# An antibody Fv against a Lishizhenia DUF1653 domain-containing protein

Target sequence: MEHKVKDFPQYRRLFNGKSYYKITSSSEFVELQQVGEKWFCYQIKAAQYFEILRLNDMLETSDLYLEIPAQEYLTIEQQIAD

Starting Fv, each chain numbered sequentially: VH: QVQLQESGPGLVKPSETLSLTCTVSGGSMSGRTAHWGWIRQPPGKGLEWIGSIDSSGSTNYNPSLKSRVTISVDTSKNQFSLKMNSMTAADTAVYYCARGVIIFDYYRGQRISRIFDYWGQGTLVTVSS VL: QSALTQPPSVSGAPGQRVAISCTGSSANIGESGLVHWYQQLPRTAPKLLIYGNDQRPSGVPDRFSGSQSGTSASLVITGLQPEDEADYFCQSYEGSRDVIVFGTGTKVTVL

Here is the predicted structure of the unmutated complex.
Amino acid sequence: MEHKVKDFPQYRRLFNGKSYYKITSSSEFVELQQVGEKWFCYQIKAAQYFEILRLNDMLETSDLYLEIPAQEYLTIEQQIAD
Amino acid sequence: QVQLQESGPGLVKPSETLSLTCTVSGGSMSGRTAHWGWIRQPPGKGLEWIGSIDSSGSTNYNPSLKSRVTISVDTSKNQFSLKMNSMTAADTAVYYCARGVIIFDYYRGQRISRIFDYWGQGTLVTVSS
Amino acid sequence: QSALTQPPSVSGAPGQRVAISCTGSSANIGESGLVHWYQQLPRTAPKLLIYGNDQRPSGVPDRFSGSQSGTSASLVITGLQPEDEADYFCQSYEGSRDVIVFGTGTKVTVL
Repeated sequence: MEHKVKDFPQYRRLFNGKSYYKITSSSEFVELQQVGEKWFCYQIKAAQYFEILRLNDMLETSDLYLEIPAQEYLTIEQQIAD
Repeated sequence: QVQLQESGPGLVKPSETLSLTCTVSGGSMSGRTAHWGWIRQPPGKGLEWIGSIDSSGSTNYNPSLKSRVTISVDTSKNQFSLKMNSMTAADTAVYYCARGVIIFDYYRGQRISRIFDYWGQGTLVTVSS
Repeated sequence: QSALTQPPSVSGAPGQRVAISCTGSSANIGESGLVHWYQQLPRTAPKLLIYGNDQRPSGVPDRFSGSQSGTSASLVITGLQPEDEADYFCQSYEGSRDVIVFGTGTKVTVL
């Protein structure tokens, strides 16, 4: 069985485009969440059941969490810094 | 885009078991944050959630229907199914399958909810002697 | 557990504003703080209209808006159009029991 390579950060987009993710470890990620026309940044330690489930789906192939290039995430992140 | 299609008989005799299948296309059922649900609507009335299942086979049921309902999943066929025992005239309804997803809202203090973002067209099931 | 309460019907003329209330309890709307809305056009399946109180999926016009406070929520339609004539359902989630609760439904009539 091939061991999982821990290549962080990894980047994902939610299927509906309302969230972007930077996965920083096997238990931590940053979520950029759109609320209205603005973007907000949250640091998440996956501790609740559904947060753990979500992080696992992000790390695995899933239709809900699309793999994206880092630049796509950074473009959204830059809007928050402005 | 995910599409869902219900299939099964449109007529069921009283006391018999309803069996419906939902086929998912345009996506996969492999993730665990998606939930696959059955919702029904009696003619001219409101929506009633029956139950949901995830890709691991974990189920949640409407407590009022739980004793009669079994939902199953076959991710290799992109299908999930509903069985409902002991059908009566009161169970006559349009039955929908739907994809459920988890909503996380950190803006409002780490709130969690579920929605159904894609629905099948529905299939009318009539219970008649 | 019971359905969320909605008025059976509301009406308005084209261009007017209508509002649909959705009343729950501490166990559902009060616990999650999140209410979702579905539009059901005649003879069609429900369609997600608003989620997370006020978020519109792609393709939903901005004349649809939502809000939530305490154990209640509201859907507002401004600039009412003939095609908005439909049934509208609110929906919440009871996290402690992992159950989904729909509202009783509201028929919107365009006069």

All structures, contacts and binding outcomes here were computed, not measured.

## Heavy Tyr106 to Arg

Against the starting design, heavy Tyr106 to Arg in CDR-H3 was predicted to give a far poorer binder. The tyrosine had packed against target Glu31, Tyr42, Ile44 and Arg54, hydrogen-bonding to Glu51 and Arg54 and, through a backbone contact, to Gln33. The variant had no reliable pose, so the arginine's contacts could not be read.

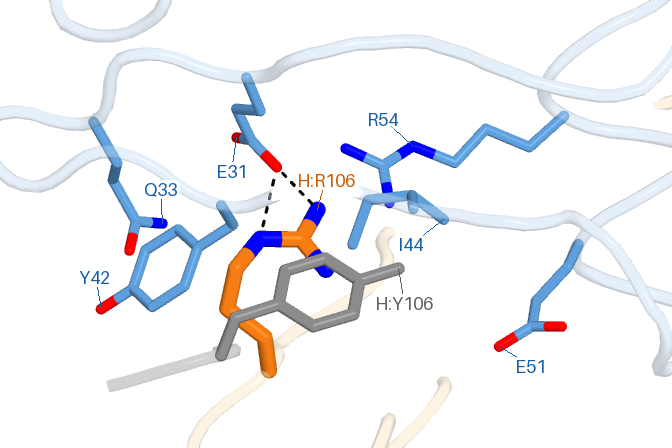
Heavy Tyr106 to Arg near target Glu31, Glu51 and Arg54, with the old side chain gray, the new orange and target residues blue. These views use one predicted model apiece and draw its polar contacts as dashes; the description keeps to bonds found in a majority of the models.

## Heavy Tyr107 to His

Modelled binding after heavy Tyr107 to His, also in CDR-H3, was about unchanged. Histidine kept the packing against target Val35 and Phe40 and the backbone hydrogen bond to Tyr42, suggesting that a smaller ring sufficed.

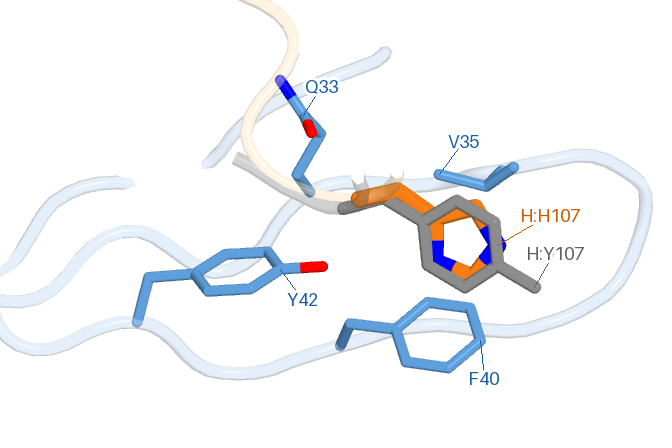
Heavy Tyr107 to His beside target Val35, Phe40 and Tyr42.

## Heavy Arg99 to Trp

After heavy Arg99 to Trp in CDR-H3, the binder was expected to bind more loosely. Tryptophan packed against target Phe15 and Leu64, which arginine had only grazed. Despite other gains, heavy Val101 lost target Leu64, heavy Phe104 lost Glu51 and heavy Arg114 lost Phe50. The bulky ring may have unsettled the loop.

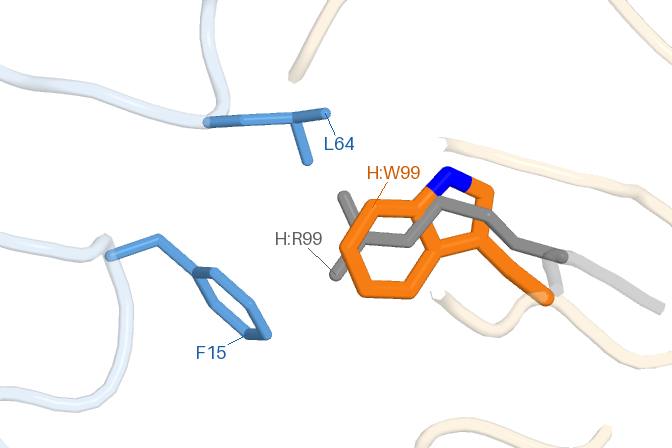
Heavy Arg99 to Trp beside target Phe15 and Leu64.

## Heavy Ile102 to Thr, Phe104 to Thr and Tyr106 to Arg

The predicted outcome for heavy Ile102 to Thr, Phe104 to Thr and Tyr106 to Arg was a large loss, with no dependable pose. Both Ile102 and Phe104, in CDR-H3, had covered Phe50 on a target helix. Since Arg106 alone had fared similarly, the threonines could not be judged.

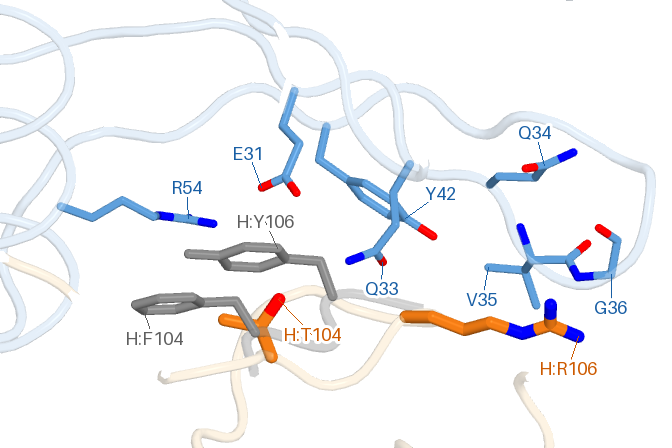
Heavy Tyr106 to Arg and Phe104 to Thr, overlaid on the earlier pose near target Glu31, Gln33 and Arg54.

## Heavy Ile112 to Val

With heavy Ile112 to Val in CDR-H3, computed affinity roughly matched the running best. Valine still packed against target Phe50, so the extra carbon seemed dispensable.

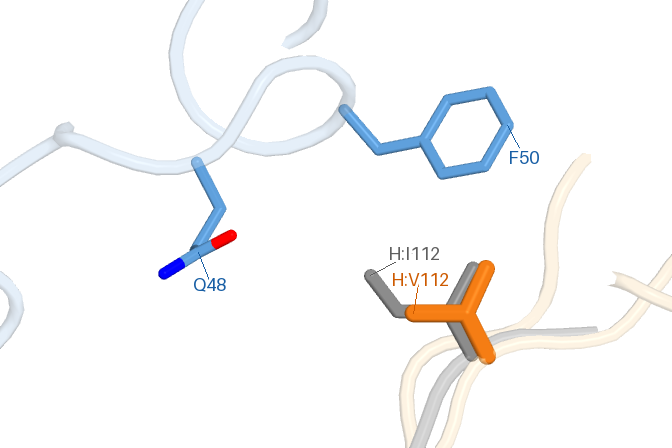
Heavy Ile112 to Val near target Gln48 and Phe50.

## Heavy Phe104 to Lys and light Tyr51 to Asp

Heavy Phe104 to Lys with light Tyr51 to Asp was predicted to leave a poorer binder. Lysine formed a salt bridge with target Glu51 but gave up the phenylalanine's packing against Arg54, and heavy Arg114 lost target Phe50. Light Tyr51, in the framework, had brushed target Asn16 and Lys18; aspartate brushed only Asn16. Either substitution could have been responsible.

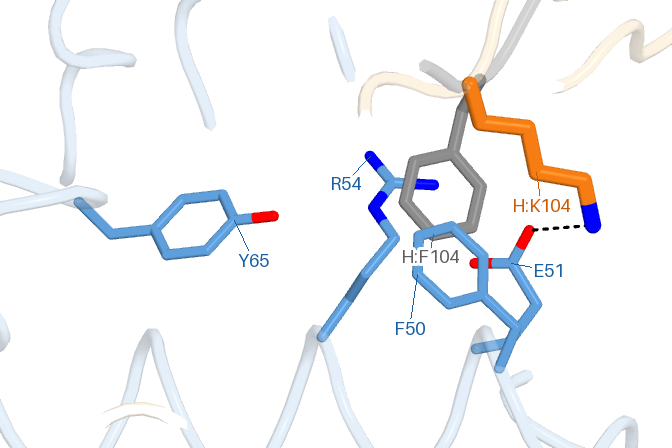
Heavy Phe104 to Lys near target Phe50, Glu51 and Arg54.

## Heavy Arg32 to Leu and light Tyr93 to Phe

Modelled binding after heavy Arg32 to Leu and light Tyr93 to Phe was greatly reduced. Arg32, in CDR-H1, had packed against target Leu53 and made a backbone hydrogen bond to Asp57, while Tyr93, in CDR-L3, had just grazed target Phe50. With no convincing pose, the two effects could not be separated.

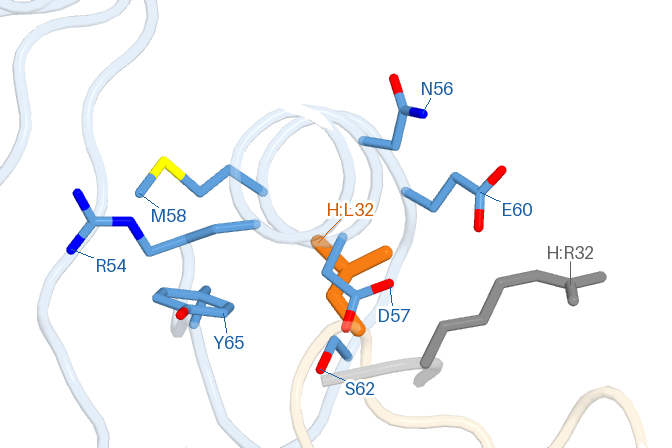
Heavy Arg32 to Leu, overlaid on the earlier pose near target Arg54 and Asp57.

## Heavy Phe104 to Thr, Tyr106 to Arg and Tyr107 to His

After heavy Phe104 to Thr, Tyr106 to Arg and Tyr107 to His, the binder was expected to bind far more loosely. Three rings that had lain against the target's helix and strands changed together, and no trustworthy pose emerged. Arg106 alone could have accounted for this.

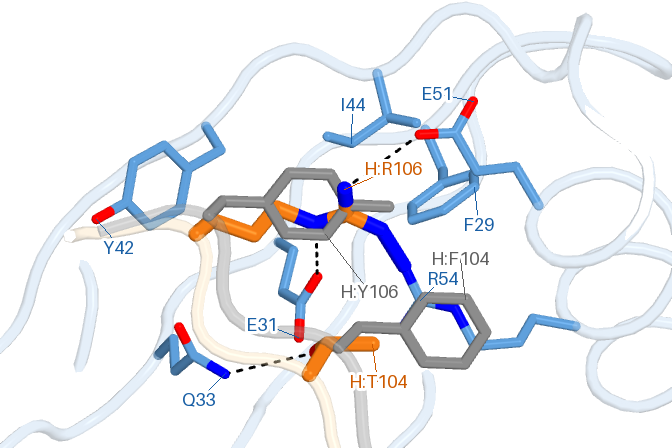
Heavy Tyr106 to Arg and Phe104 to Thr near target Glu31, Glu51 and Arg54.

## Heavy Asp117 to Leu

The predicted outcome for heavy Asp117 to Leu in CDR-H3 was a loss. Both side chains packed against target Phe15. Heavy Arg99 gained a salt bridge to target Asp63 and packing against Leu64, but backbone hydrogen bonds from heavy Ser28 to target Asp63 and light Arg56 to target Lys18 disappeared. The aspartate may have helped position its surroundings.

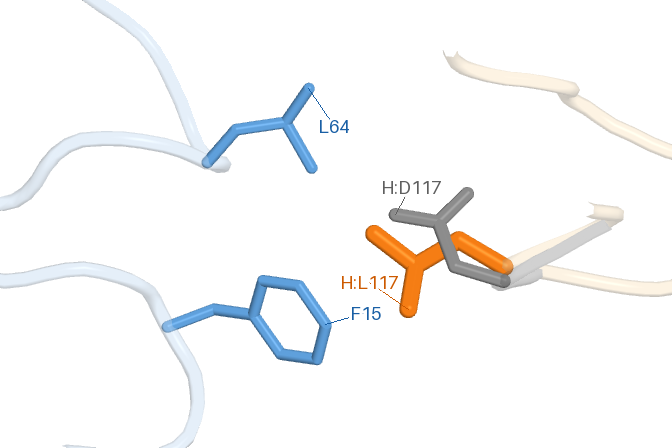
Heavy Asp117 to Leu near target Phe15 and Leu64, with the old binder overlaid on the new pose.

## Heavy Phe104 to Thr, Asp105 to Leu and Tyr107 to His

With heavy Phe104 to Thr, Asp105 to Leu and Tyr107 to His, all in CDR-H3, computed affinity rose. Thr104 gave up target Phe50 and Glu51 but hydrogen-bonded to Arg54, keeping its backbone bond to Gln33. Leu105 packed against target Gln33, which aspartate had scarcely reached, and light Tyr93 now packed against target Phe50. His107 had been neutral alone, pointing to the other two substitutions, though neither was isolated. This variant became the running best.

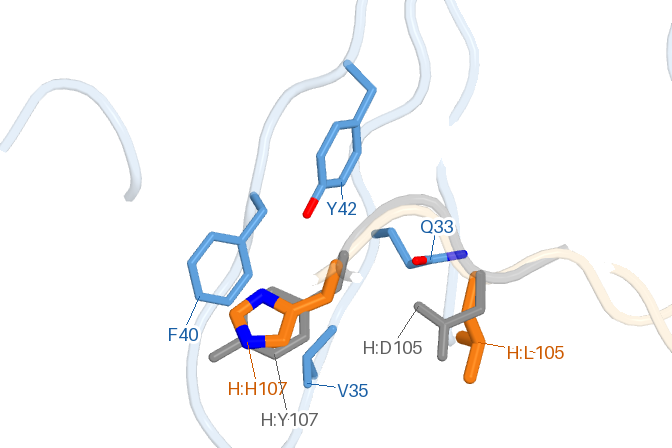
Heavy Tyr107 to His and Asp105 to Leu near target Gln33, Val35 and Phe40.

## Heavy Thr33 to Ile

Against the new running best, heavy Thr33 to Ile in CDR-H1 was predicted to give a poorer binder. Isoleucine kept the backbone bond to target Asp57 and reached Leu64, but lost the side-chain hydrogen bond to Asp57 and packing against Leu53 and Asp57. Contacts elsewhere with target Phe50 and Leu64 also lapsed. A hydroxyl probably suited that carboxylate better than hydrocarbon did.

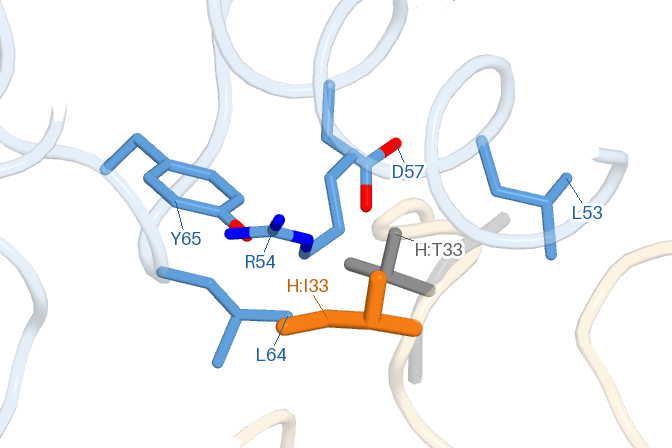
Heavy Thr33 to Ile near target Leu53, Asp57 and Leu64.

## Heavy Ile102 to Leu

Modelled binding after heavy Ile102 to Leu was improved. Leucine kept target Phe50 and also packed against Arg54, although heavy Arg114 and light Tyr93 lost their packing against Phe50. Branching farther from the backbone may have fitted the helix better. Leu102 was carried forward.

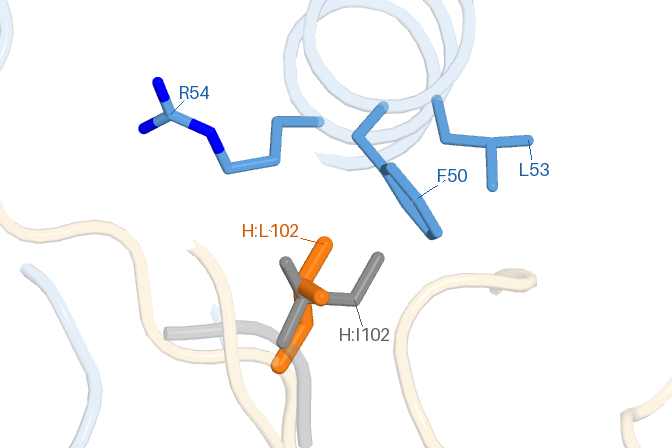
Heavy Ile102 to Leu beside target Phe50, Leu53 and Arg54.

## Heavy Leu102 to Thr, Tyr106 to Arg and light Val99 to Ile

After heavy Leu102 to Thr, heavy Tyr106 to Arg and light Val99 to Ile, the binder was expected to bind far more loosely. Light Val99, in CDR-L3, had made no steady target contact. Suspicion therefore fell on the two heavy substitutions, but no reliable pose was available to check.

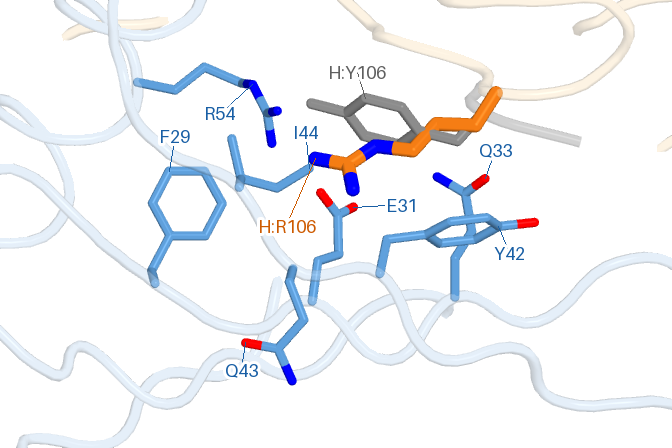
Heavy Tyr106 to Arg, overlaid on the earlier pose near target Glu31, Tyr42 and Arg54.

## Heavy Tyr106 to Arg and light Tyr93 to Trp

The predicted outcome for heavy Tyr106 to Arg with light Tyr93 to Trp was a gain. Arginine kept the packing against target Glu31, Tyr42 and Ile44 and the backbone bond to Gln33. It added salt bridges to Glu31 and Glu51, while sitting near the like-charged Arg54. Light Trp93 packed against target Phe50, which tyrosine had only skimmed, and heavy Leu102 lost target Arg54.

Every earlier Arg106 variant had carried light Tyr93. The larger ring may have steadied a pose in which the salt bridges could form, though neither substitution was tested alone in this background. Both entered the running best.

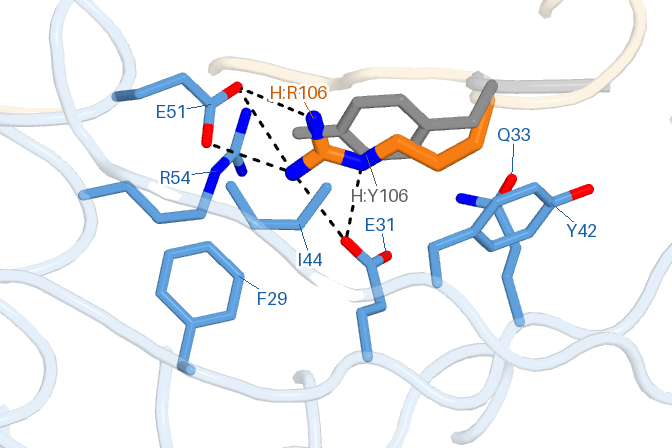
Heavy Tyr106 to Arg among target Glu31, Glu51 and Arg54.

## Heavy Leu102 to Thr and light Trp93 to Tyr

With heavy Leu102 to Thr and light Trp93 to Tyr, computed affinity fell sharply, and no credible pose remained. Both original side chains had packed against target Phe50, so thinning its hydrophobic cover was a plausible cause. The variant also paired heavy Arg106 with light Tyr93 again, leaving the threonine's share uncertain.

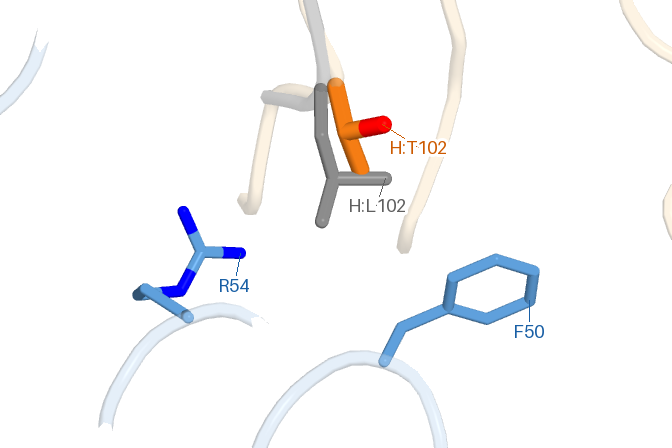
Heavy Leu102 to Thr, overlaid on the earlier pose near target Phe50 and Arg54.

## The final design and the target's preferences

The overall best carried heavy Leu102, Thr104, Leu105, Arg106 and His107 with light Trp93. It was predicted to bind far better than the start, with a moderately confident interface.

Final Fv: VH: QVQLQESGPGLVKPSETLSLTCTVSGGSMSGRTAHWGWIRQPPGKGLEWIGSIDSSGSTNYNPSLKSRVTISVDTSKNQFSLKMNSMTAADTAVYYCARGVLITLRHRGQRISRIFDYWGQGTLVTVSS VL: QSALTQPPSVSGAPGQRVAISCTGSSANIGESGLVHWYQQLPRTAPKLLIYGNDQRPSGVPDRFSGSQSGTSASLVITGLQPEDEADYFCQSWEGSRDVIVFGTGTKVTVL

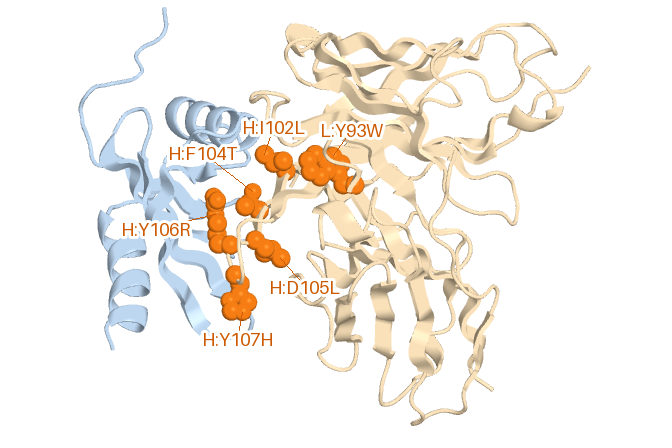
The final complex, with the target pale blue, the binder pale orange and side chains differing from the start as orange spheres.

The predictions favored hydrophobic cover for target Phe50: leucine at heavy 102, a small aliphatic residue at heavy 112 and tryptophan at light 93. They favored hydroxyls at heavy 33 for target Asp57 and, less certainly, at heavy 104 for target Arg54. Heavy Arg106 suited target Glu31 and Glu51, but succeeded only in the design with light Trp93. Heavy Leu105 and His107 came along without lasting as firm contacts.

Backbone hydrogen bonds to target Gln33, Asp57, Asp63 and Lys18 persisted and looked worth preserving, as did heavy Val101 against target Phe15 and Leu64. The predictions disfavored tryptophan at heavy 99, isoleucine at heavy 33 and leucine at heavy 117, each of which gained contacts while losing others. Threonine at heavy 102, leucine at heavy 32 and lysine at heavy 104 remained suspect, having appeared only in losing combinations.